# Shaping a minibinder to the OV-16 antigen

A tryptophan stands out in this site on the nematode OV-16 antigen, its broad aromatic ring carried on a strand amid a surface made mostly of loops. We follow a helical minibinder of 66 residues designed against it. All structures and effects on binding here come from computation, not measurement.

Target sequence: MADIAAAFAQHEITPKIIENAPKQKLHLCWDGIQVEPGMTLQVRNLKNAPRWALPGADPESIYTVLMIDPDNLSRKNPSVAEWLHWLVCNIPASNIIDGINGGQHQMAYGSPAPGPRTDLHRYVILMWEHQGRRISVPKPSSRAKFNVKQFIEKNKLGDPIAGNFFLAQHEG

Starting binder: GIDLANMTEEERRALGRELAKEGRKVDDLIKLLAPYKDKFKSENDLARFEIQAIFYFQEALEELEQ

Predicted complex (target, then binder):
């Protein structure tokens, strides 16, 4: 099993974007491509939402999943970061095992579309467990400047229980 | 309206330059696109158009400020 905490630190996701790395990899798959932390993917394969899974999910719990790009418009100049690509709240455990449907889609999946000449972008996917407690999250009015740390604090989410990330860049 | 889906790279740059000459801000572009959500085939098409339009607009603004 890859050391997810080391990968998150190596790619500067912790402590800057989130305080502590998840202890478990969120299984993430696009059409047979299984994502390992830090893997480089091709944008053309990411058009549809991925499947996700968390083996061992607590059947009595509720989950929230977030996908963001902290490198928008680029890693060097992240003027509209963090860019919100996907936010699904209050997901029942049964949907975490199967990975796609359920929960409240407060921001629909927006596939990666990194601009030309901006090099690699990090795409970070995080999952929180909030036992049986539902959270109340208004639909964001914009994908720009989401502020992950503020989201965590406002909803009392603590550290994510699972996560993953990949790299991608403009393909022309 | 703006239609980046059928534009070449150079046409996208030209549009970005035109928008930057108008003095618009990134937040204005986001607000501009919101009412046209039903003109896109999917929410993903809108999301991709939005981020690409913002990129070319911001690139052009930076060129003008040099």
């Amino acid at each position: 099993m890859a050391d997810i905490a080391a990968a998150f630190a190596q790619h500067e996701i912790t402590p800057k974007i989130i305080e502590n790395a998840p202890k478990q990899k969120l299984h993430l798959c696009w059409d047979g491509i299984q994502v390992e932390p830090g893997m480089t993917l091709q944008v053309r394969n990411l058009k549809n939402a991925p499947r996700w899974a968390l083996p061992g999910a607590d059947p009595e719990s509720i989950y929230t999943v977030l996908m963001i790009d902290p490198d928008n418009l680029s890693r060097k100049n992240p003027s509209v970061a963090e860019w919100l690509h996907w936010l699904v709240c209050n997901i029942p455990a049964s949907n975490i095992i199967d990975g796609i449907n359920g929960g409240q889609h407060q921001m629909a999946y927006g596939s990666p579309a990194p601009g030309p000449r901006t090099d690699l972008h990090r795409y970070v996917i995080l999952m929180w467990e909030h036992q049986g407690r539902r959270i109340s999250v208004p639909k964001p009015s914009s994908r720009a400047k989401f502020n992950v740390k503020q989201f965590i604090e406002k909803n009392k989410l603590g550290d994510p229980i699972a996560g993953n990330f990949f790299l991608a860049q403009h393909e022309g | 309206g703006i239609d980046l889906a059928n534009m070449t790279e150079e046409e996208r740059r030209a549009l970005g330059r035109e928008l930057a000459k108008e003095g618009r801000k990134v937040d204005d572009l986001i607000k501009l696109l919101a009412p046209y959500k039903d003109k896109f085939k999917s929410e993903n098409d809108l999301a991709r158009f939005e981020i690409q339009a913002i990129f070319y607009f911001q690139e052009a603004l930076e060129e003008l400020e040099q």

That tryptophan is the target's Trp83, and the binder's third helix lies across it. Each mutant is compared with the parent, meaning the best design so far. Substituted residues always belong to the binder, and their contact partners to the target.

## Glutamate 9 to glycine, glutamine 52 to lysine, glutamate 59 to aspartate

Glu9 in the first helix and Glu59 in the third both form salt bridges with the target's Arg117, while Gln52 grazes Ala113. Judged against the parent, this mutant's predicted hold is far looser.

No reliable bound arrangement emerges. Removing one acid, shortening the other and adding a positive charge could all disfavor the area around Arg117, but their effects cannot be separated.

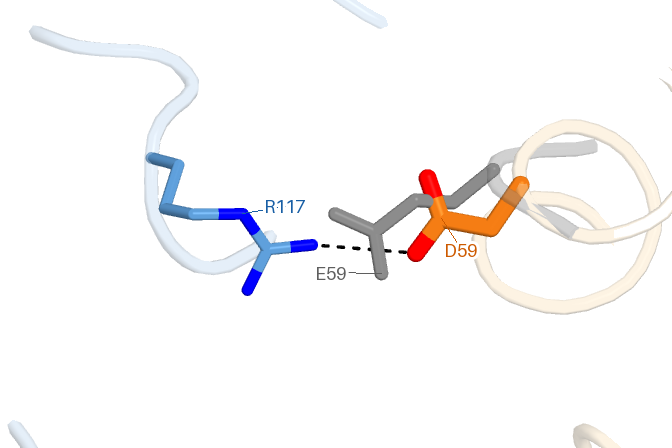
Glutamate 59 to aspartate beside Arg117, with the old side chain gray, the new one orange and target residues blue. The close-ups each come from a single predicted structure, whose polar contacts are dashed; the discussion ignores those that don't recur across predictions.

## Glutamine 52 to tyrosine

Gln52, in the third helix, makes only glancing contact with the target's Ala113. Predicted affinity shows no real departure from the parent.

The tyrosine ring settles against Ala113, but that contact apparently adds little in this setting, and the substitution is not kept.

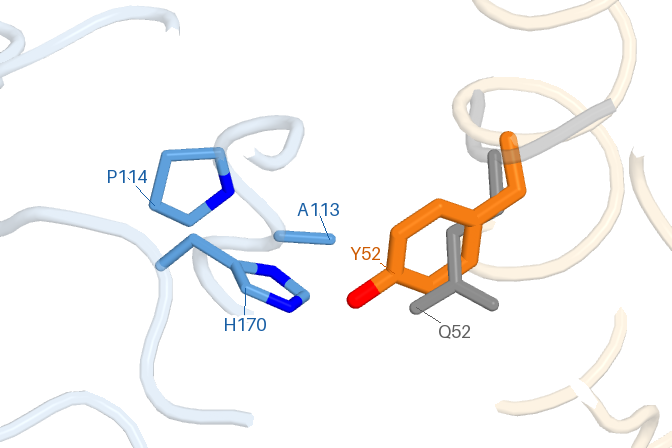
Glutamine 52 to tyrosine, with the target's Ala113, Pro114 and His170.

## Lysine 25 to serine, alanine 47 to serine

Lys25 sits in a loop without lasting target contact, and Ala47, in the third helix, rests against the target's Arg143. What this pair does is boost predicted binding, and the mutant becomes the parent.

Ser47 keeps the packing and adds a hydrogen bond to Arg143, while the binder's Asn44 gains contact with Gly110. A small hydroxyl plausibly suits this spot, though Ser25, which has no steady partner, may contribute indirectly.

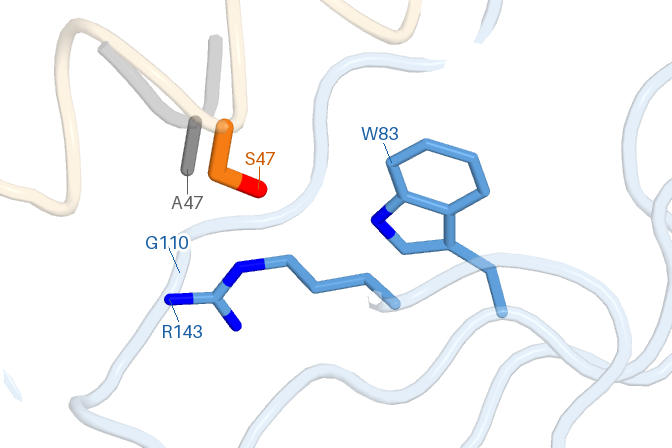
Alanine 47 to serine, with the target's Trp83, Gly110 and Arg143.

## Glutamine 52 to tyrosine, with the serines in place

In this parent, Gln52 has no consistent partner. The mutant complex is predicted to bind more tightly, so Tyr52 is carried forward.

The ring now lies against both Ala113 and His170. Elsewhere, the binder's Asp27 forms a salt bridge with Lys145 and its Lys37 bonds to the Ser141 backbone, while Ser47 and Arg48 lose hydrogen bonds. A slight repositioning may explain why the same substitution fares differently in a new background.

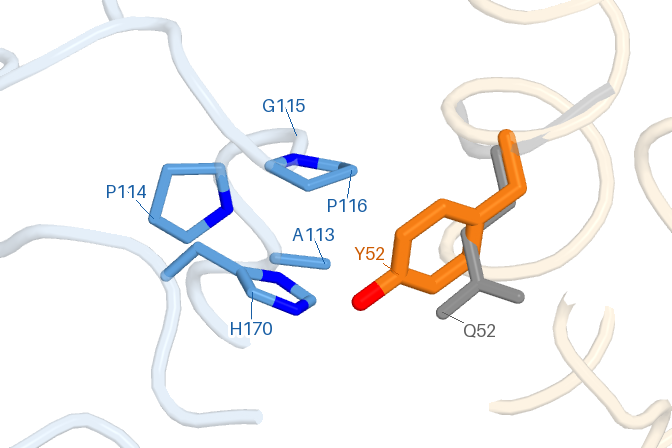
Glutamine 52 to tyrosine, with the target's Ala113 to Pro116 and His170.

## Phenylalanine 55 to glutamate, glutamate 62 to tyrosine

Phe55 nestles against the target's Leu73, Pro116 and Thr118, whereas Glu62 only brushes Asn77. The prediction for this pair is a large loss.

The mutant has no dependable placement on the target. Exchanging an aromatic ring for a charge on a largely nonpolar patch is the likely cost, although Tyr62 may share responsibility.

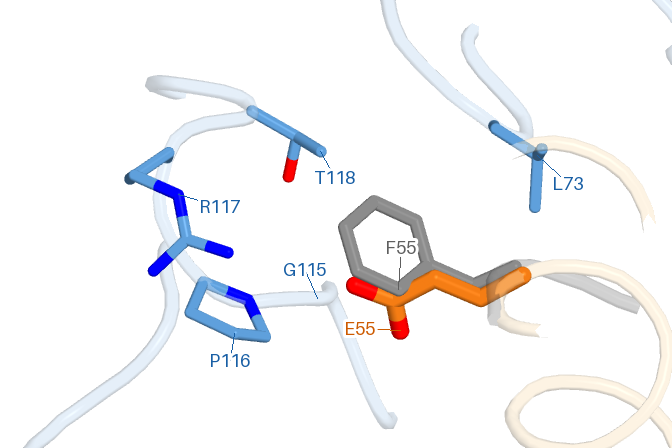
Phenylalanine 55 to glutamate, with the target's Leu73 and Gly115 to Thr118.

## Arginine 12 to phenylalanine, isoleucine 54 to phenylalanine, glutamine 58 to phenylalanine

Arg12, in the first helix, makes no steady target contact. In the third, Ile54 touches Leu73 and Trp83, and Gln58 touches Leu73. The mutant's modelled hold is firmer than the parent's, and all three substitutions are kept.

Phe54 lies against Val80, Trp83 and Ala144, and Phe58 spans Leu73 and Val80. Phe12 finds no partner. The binder's Val26 and Ile30 gain packing on Lys145 and Ser142, though Asp27 loses its salt bridge. Fuller coverage of hydrophobic surface probably helps, but no single ring can be credited.

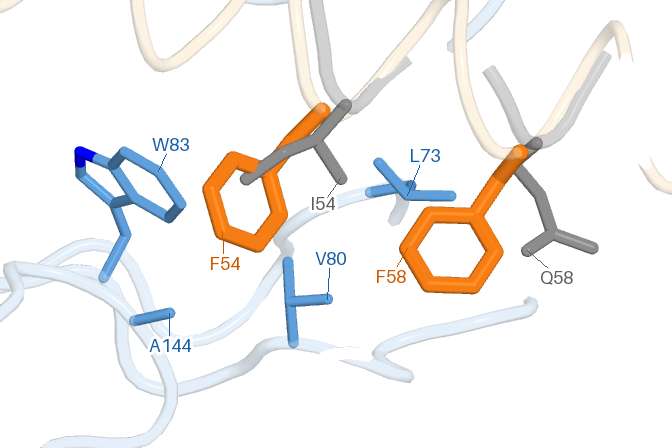
Isoleucine 54 and glutamine 58 to phenylalanine, with the target's Leu73, Val80, Trp83 and Ala144.

## Arginine 13 to lysine, tyrosine 52 to histidine, phenylalanine 58 to leucine

Arg13 sits near the like charge of the target's Arg117. Tyr52 rests on Ala113, and Phe58 on Leu73 and Val80. Predicted affinity declines steeply from the parent.

His52 scarcely reaches Ala113, and Leu58 keeps Leu73 but gives up Val80. Lys13 no longer stays near Arg117, yet any relief from repulsion seems outweighed by the thinner packing.

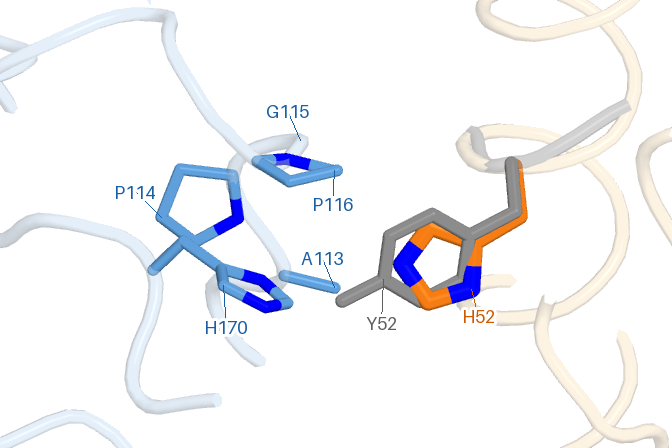
Tyrosine 52 to histidine, with the target's Ala113 to Pro116 and His170.

## Glutamate 9 to tyrosine, glutamate 59 to leucine

These glutamates are the binder's salt-bridge partners for the target's Arg117. Replacing them together reduces predicted binding, so the parent stands.

Tyr9 packs against His170 and hydrogen-bonds to it, while Leu59 has no lasting contact. The new interactions apparently cannot make up for leaving Arg117 without a compensating charge.

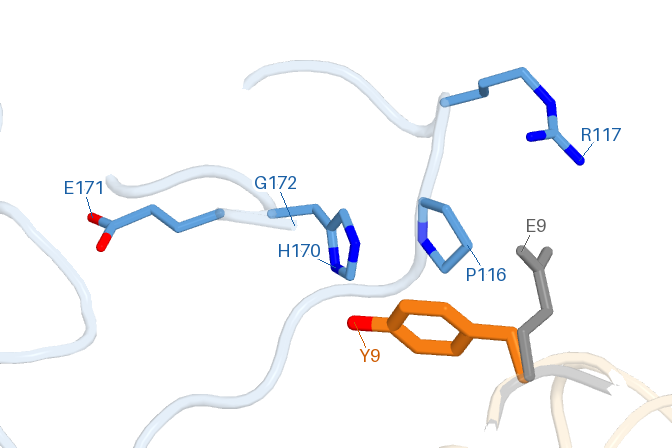
Glutamate 9 to tyrosine, with the target's Pro116, Arg117 and His170.

## Lysine 37 to leucine, serine 47 to aspartate, glutamate 50 to leucine

Lys37, in the second helix, skims the target's Ser141. Ser47 touches Arg143, and Glu50 both lies on Trp83 and forms a salt bridge with Arg143. This complex is expected to bind much less tightly than the parent.

No trustworthy pose is found. Aspartate might seem a natural partner for Arg143, but a larger, charged group at position 47 may fit poorly. The two leucines leave the cause uncertain.

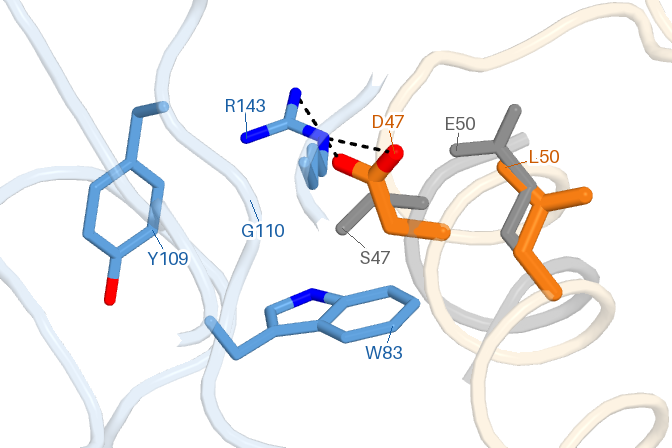
Serine 47 to aspartate and glutamate 50 to leucine, with the target's Trp83, Gly110 and Arg143.

## Serine 47 to glutamine

Here only Ser47, packed against the target's Arg143, changes. The computed verdict is a large loss.

Gln47 hydrogen-bonds to Trp83, His85 and the Ser111 backbone, and packs on Trp83, Gly110 and Arg143. Farther along the helix, however, Tyr52 loses Ala113, Phe54 loses Ala144 and Phe55 loses Leu73. The longer side chain probably displaces the helix, so richer local contacts come at the expense of the overall fit.

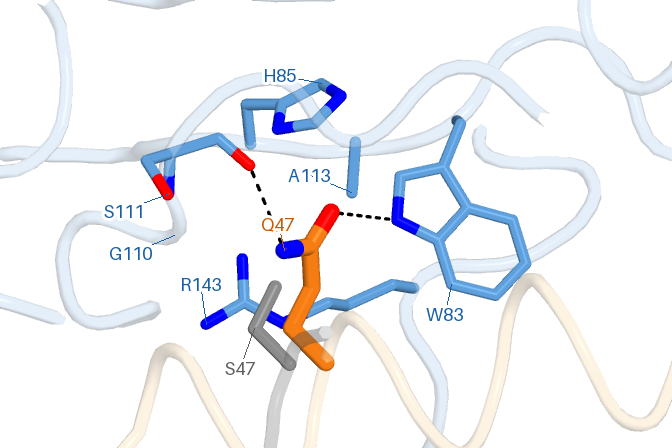
Serine 47 to glutamine, with the target's Trp83, His85, Ser111 and Arg143.

## Isoleucine 51 to tyrosine, phenylalanine 54 to methionine, phenylalanine 55 to leucine

Ile51 sits on the target's Trp83 and Ala113, and Phe54 on Val80, Trp83 and Ala144. Phe55 covers Leu73, Gly115, Pro116 and Thr118. Against the parent, the predicted grip is far looser.

Tyr51 spreads widely and bonds to the backbones of Leu73 and Gly115, and Met54 keeps the old partners. Leu55 loses Pro116 and Thr118, and the binder's Glu59 parts from Arg117. Crowding at 51, reduced coverage at 55, or both could be responsible.

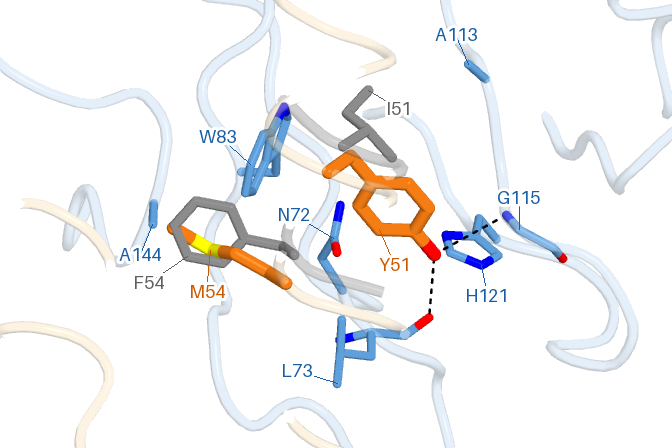
Isoleucine 51 to tyrosine and phenylalanine 54 to methionine, with the target's Leu73, Trp83, Gly115 and Ala144.

## Isoleucine 30 to valine

Ile30, in the second helix, leans on the target's Ser142. Predicted affinity stays about level, and the parent is retained.

Valine still reaches Ser142, although the binder's Glu50 slips off Trp83. The extra carbon of isoleucine seems dispensable.

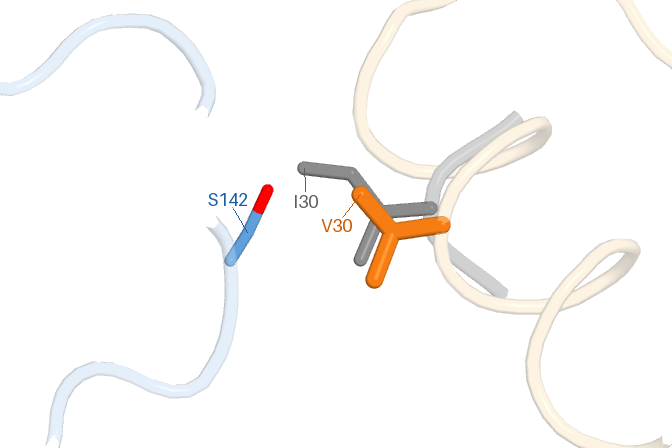
Isoleucine 30 to valine beside the target's Ser142.

## Isoleucine 30 to methionine, asparagine 44 to aspartate, phenylalanine 58 to tryptophan

Ile30 touches Ser142, and Phe58 touches Leu73 and Val80. Asn44, in the third helix, hydrogen-bonds to the target's Ser111 side chain and to the backbones of its Lys47 and Ser111. Together, the substitutions lower predicted binding.

Asp44 keeps the Ser111 bonds and trades the Lys47 backbone bond for a salt bridge with that residue. Met30 only brushes Ser142 and Ala144, and Trp58 exchanges Val80 for Ser79. Poorer packing may outweigh the new charge pair.

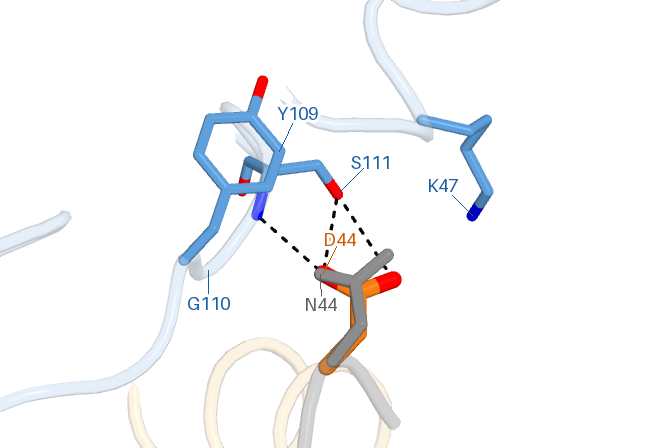
Asparagine 44 to aspartate, with the target's Lys47, Gly110 and Ser111.

## Tyrosine 52 to serine

Tyr52 lays its ring on the target's Ala113. The mutant complex is predicted to bind far less tightly than the parent.

Ser52 makes no steady contact, and the binder's Glu9 loses its salt bridge to Arg117. Since the hydroxyl remains, the result suggests that the ring's bulk and reach matter in this background, consistent with the mutant containing His52.

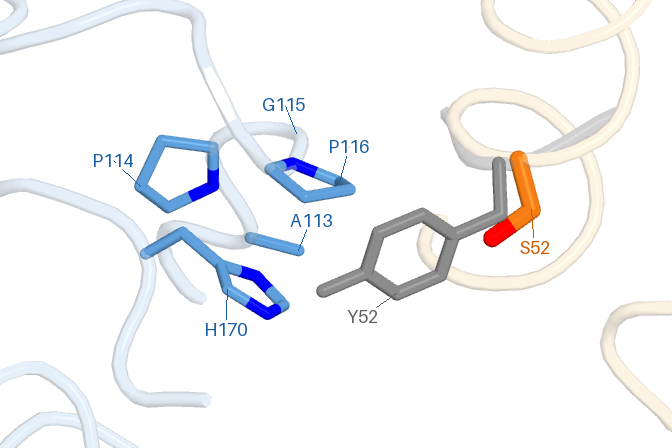
Tyrosine 52 to serine, with the target's Ala113 to Pro116 and His170.

## Phenylalanine 55 to valine

Phe55 bridges the target's Leu73 and its Gly115, Pro116 and Thr118. The prediction is a heavy loss of binding.

Val55 hardly reaches Leu73 and Gly115, and the neighboring Phe58 loses Val80. This lone substitution suggests that hydrophobicity is not enough: the patch seems to need a large side chain, as the mutants with glutamate and leucine here also hint.

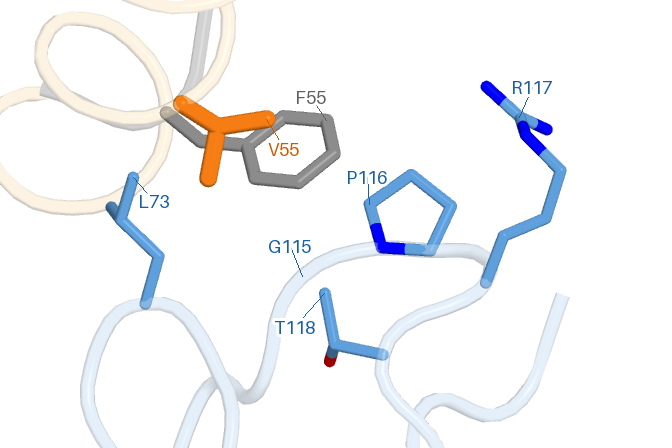
Phenylalanine 55 to valine, with the target's Leu73 and Gly115 to Thr118.

## Glutamate 9 to tryptophan, glutamate 43 to aspartate, asparagine 44 to histidine

Glu9 pairs with the target's Arg117, Glu43 rests on Ala108, and Asn44 hydrogen-bonds to the target's Lys47 and Ser111. The modelled hold is much looser than the parent's.

Trp9 packs on Pro116 and His170 in place of the salt bridge, and Asp43 just grazes Ala108 and Tyr109. His44 keeps a bond to the Ser111 side chain but loses the backbone bonds. Added packing appears a poor exchange for these polar anchors, though the individual costs are unknown.

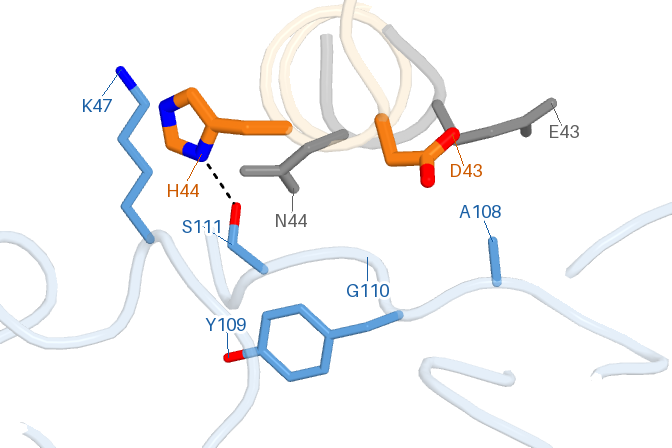
Asparagine 44 to histidine and glutamate 43 to aspartate, with the target's Lys47, Ala108, Tyr109 and Ser111.

## Glutamate 50 to valine

Glu50 lies on the target's Trp83 and forms a salt bridge with Arg143. This substitution leaves predicted binding about as it was, and the parent stays.

Val50 keeps the Trp83 contact without the salt bridge, which therefore seems expendable. Its loss alone is unlikely to explain the earlier mutant containing Leu50.

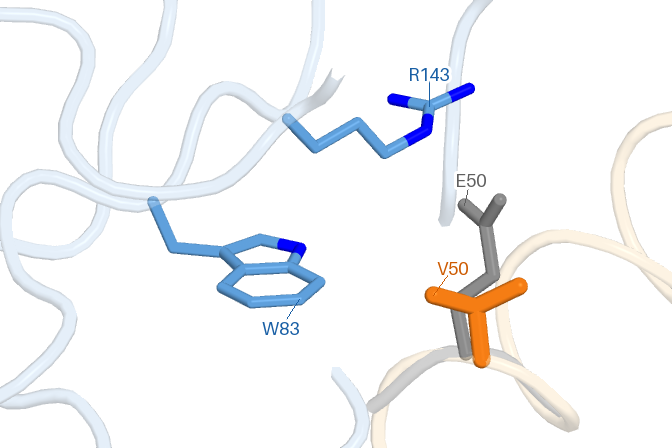
Glutamate 50 to valine, with the target's Trp83 and Arg143.

## The best design and what the target wants

The best design carries Phe12, Ser25, Ser47, Tyr52, Phe54 and Phe58. It is predicted to bind far better than the starting binder, with a confidently modelled interface.

Final binder: GIDLANMTEEEFRALGRELAKEGRSVDDLIKLLAPYKDKFKSENDLSRFEIYAFFYFFEALEELEQ

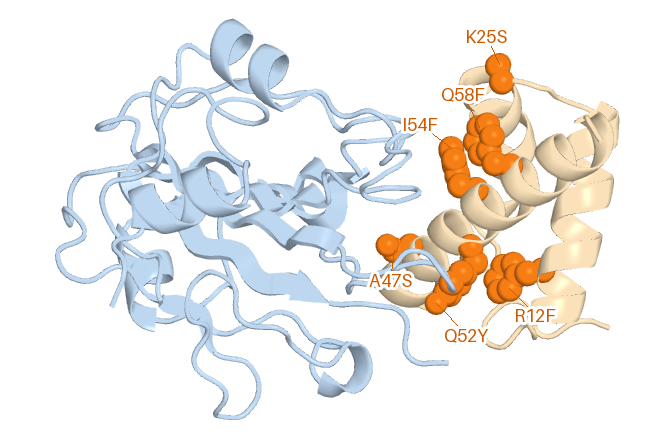
The final complex, with the target pale blue, the binder pale orange and side chains that differ from the start as orange spheres.

The predictions favor a broad hydrophobic face on the binder's third helix. Phe55, across the target's Leu73 and Pro116, and Tyr52, on Ala113, have the clearest support, since shrinking either alone is very costly in the models. Ile51, Phe54 and Phe58 complete the face over Trp83, Val80 and Leu73, though they were only varied alongside other positions.

Around that face, the predictions favor a small residue such as serine at binder position 47, asparagine at 44 to bond with the target's backbone, and glutamates at 9 and 59 facing Arg117. Positions 30 and 50 each tolerate valine. They disfavor a long side chain at 47, small ones at 52 or 55, and leaving Arg117 without acidic partners. Extra contacts appear worthwhile only when the aromatic face stays seated.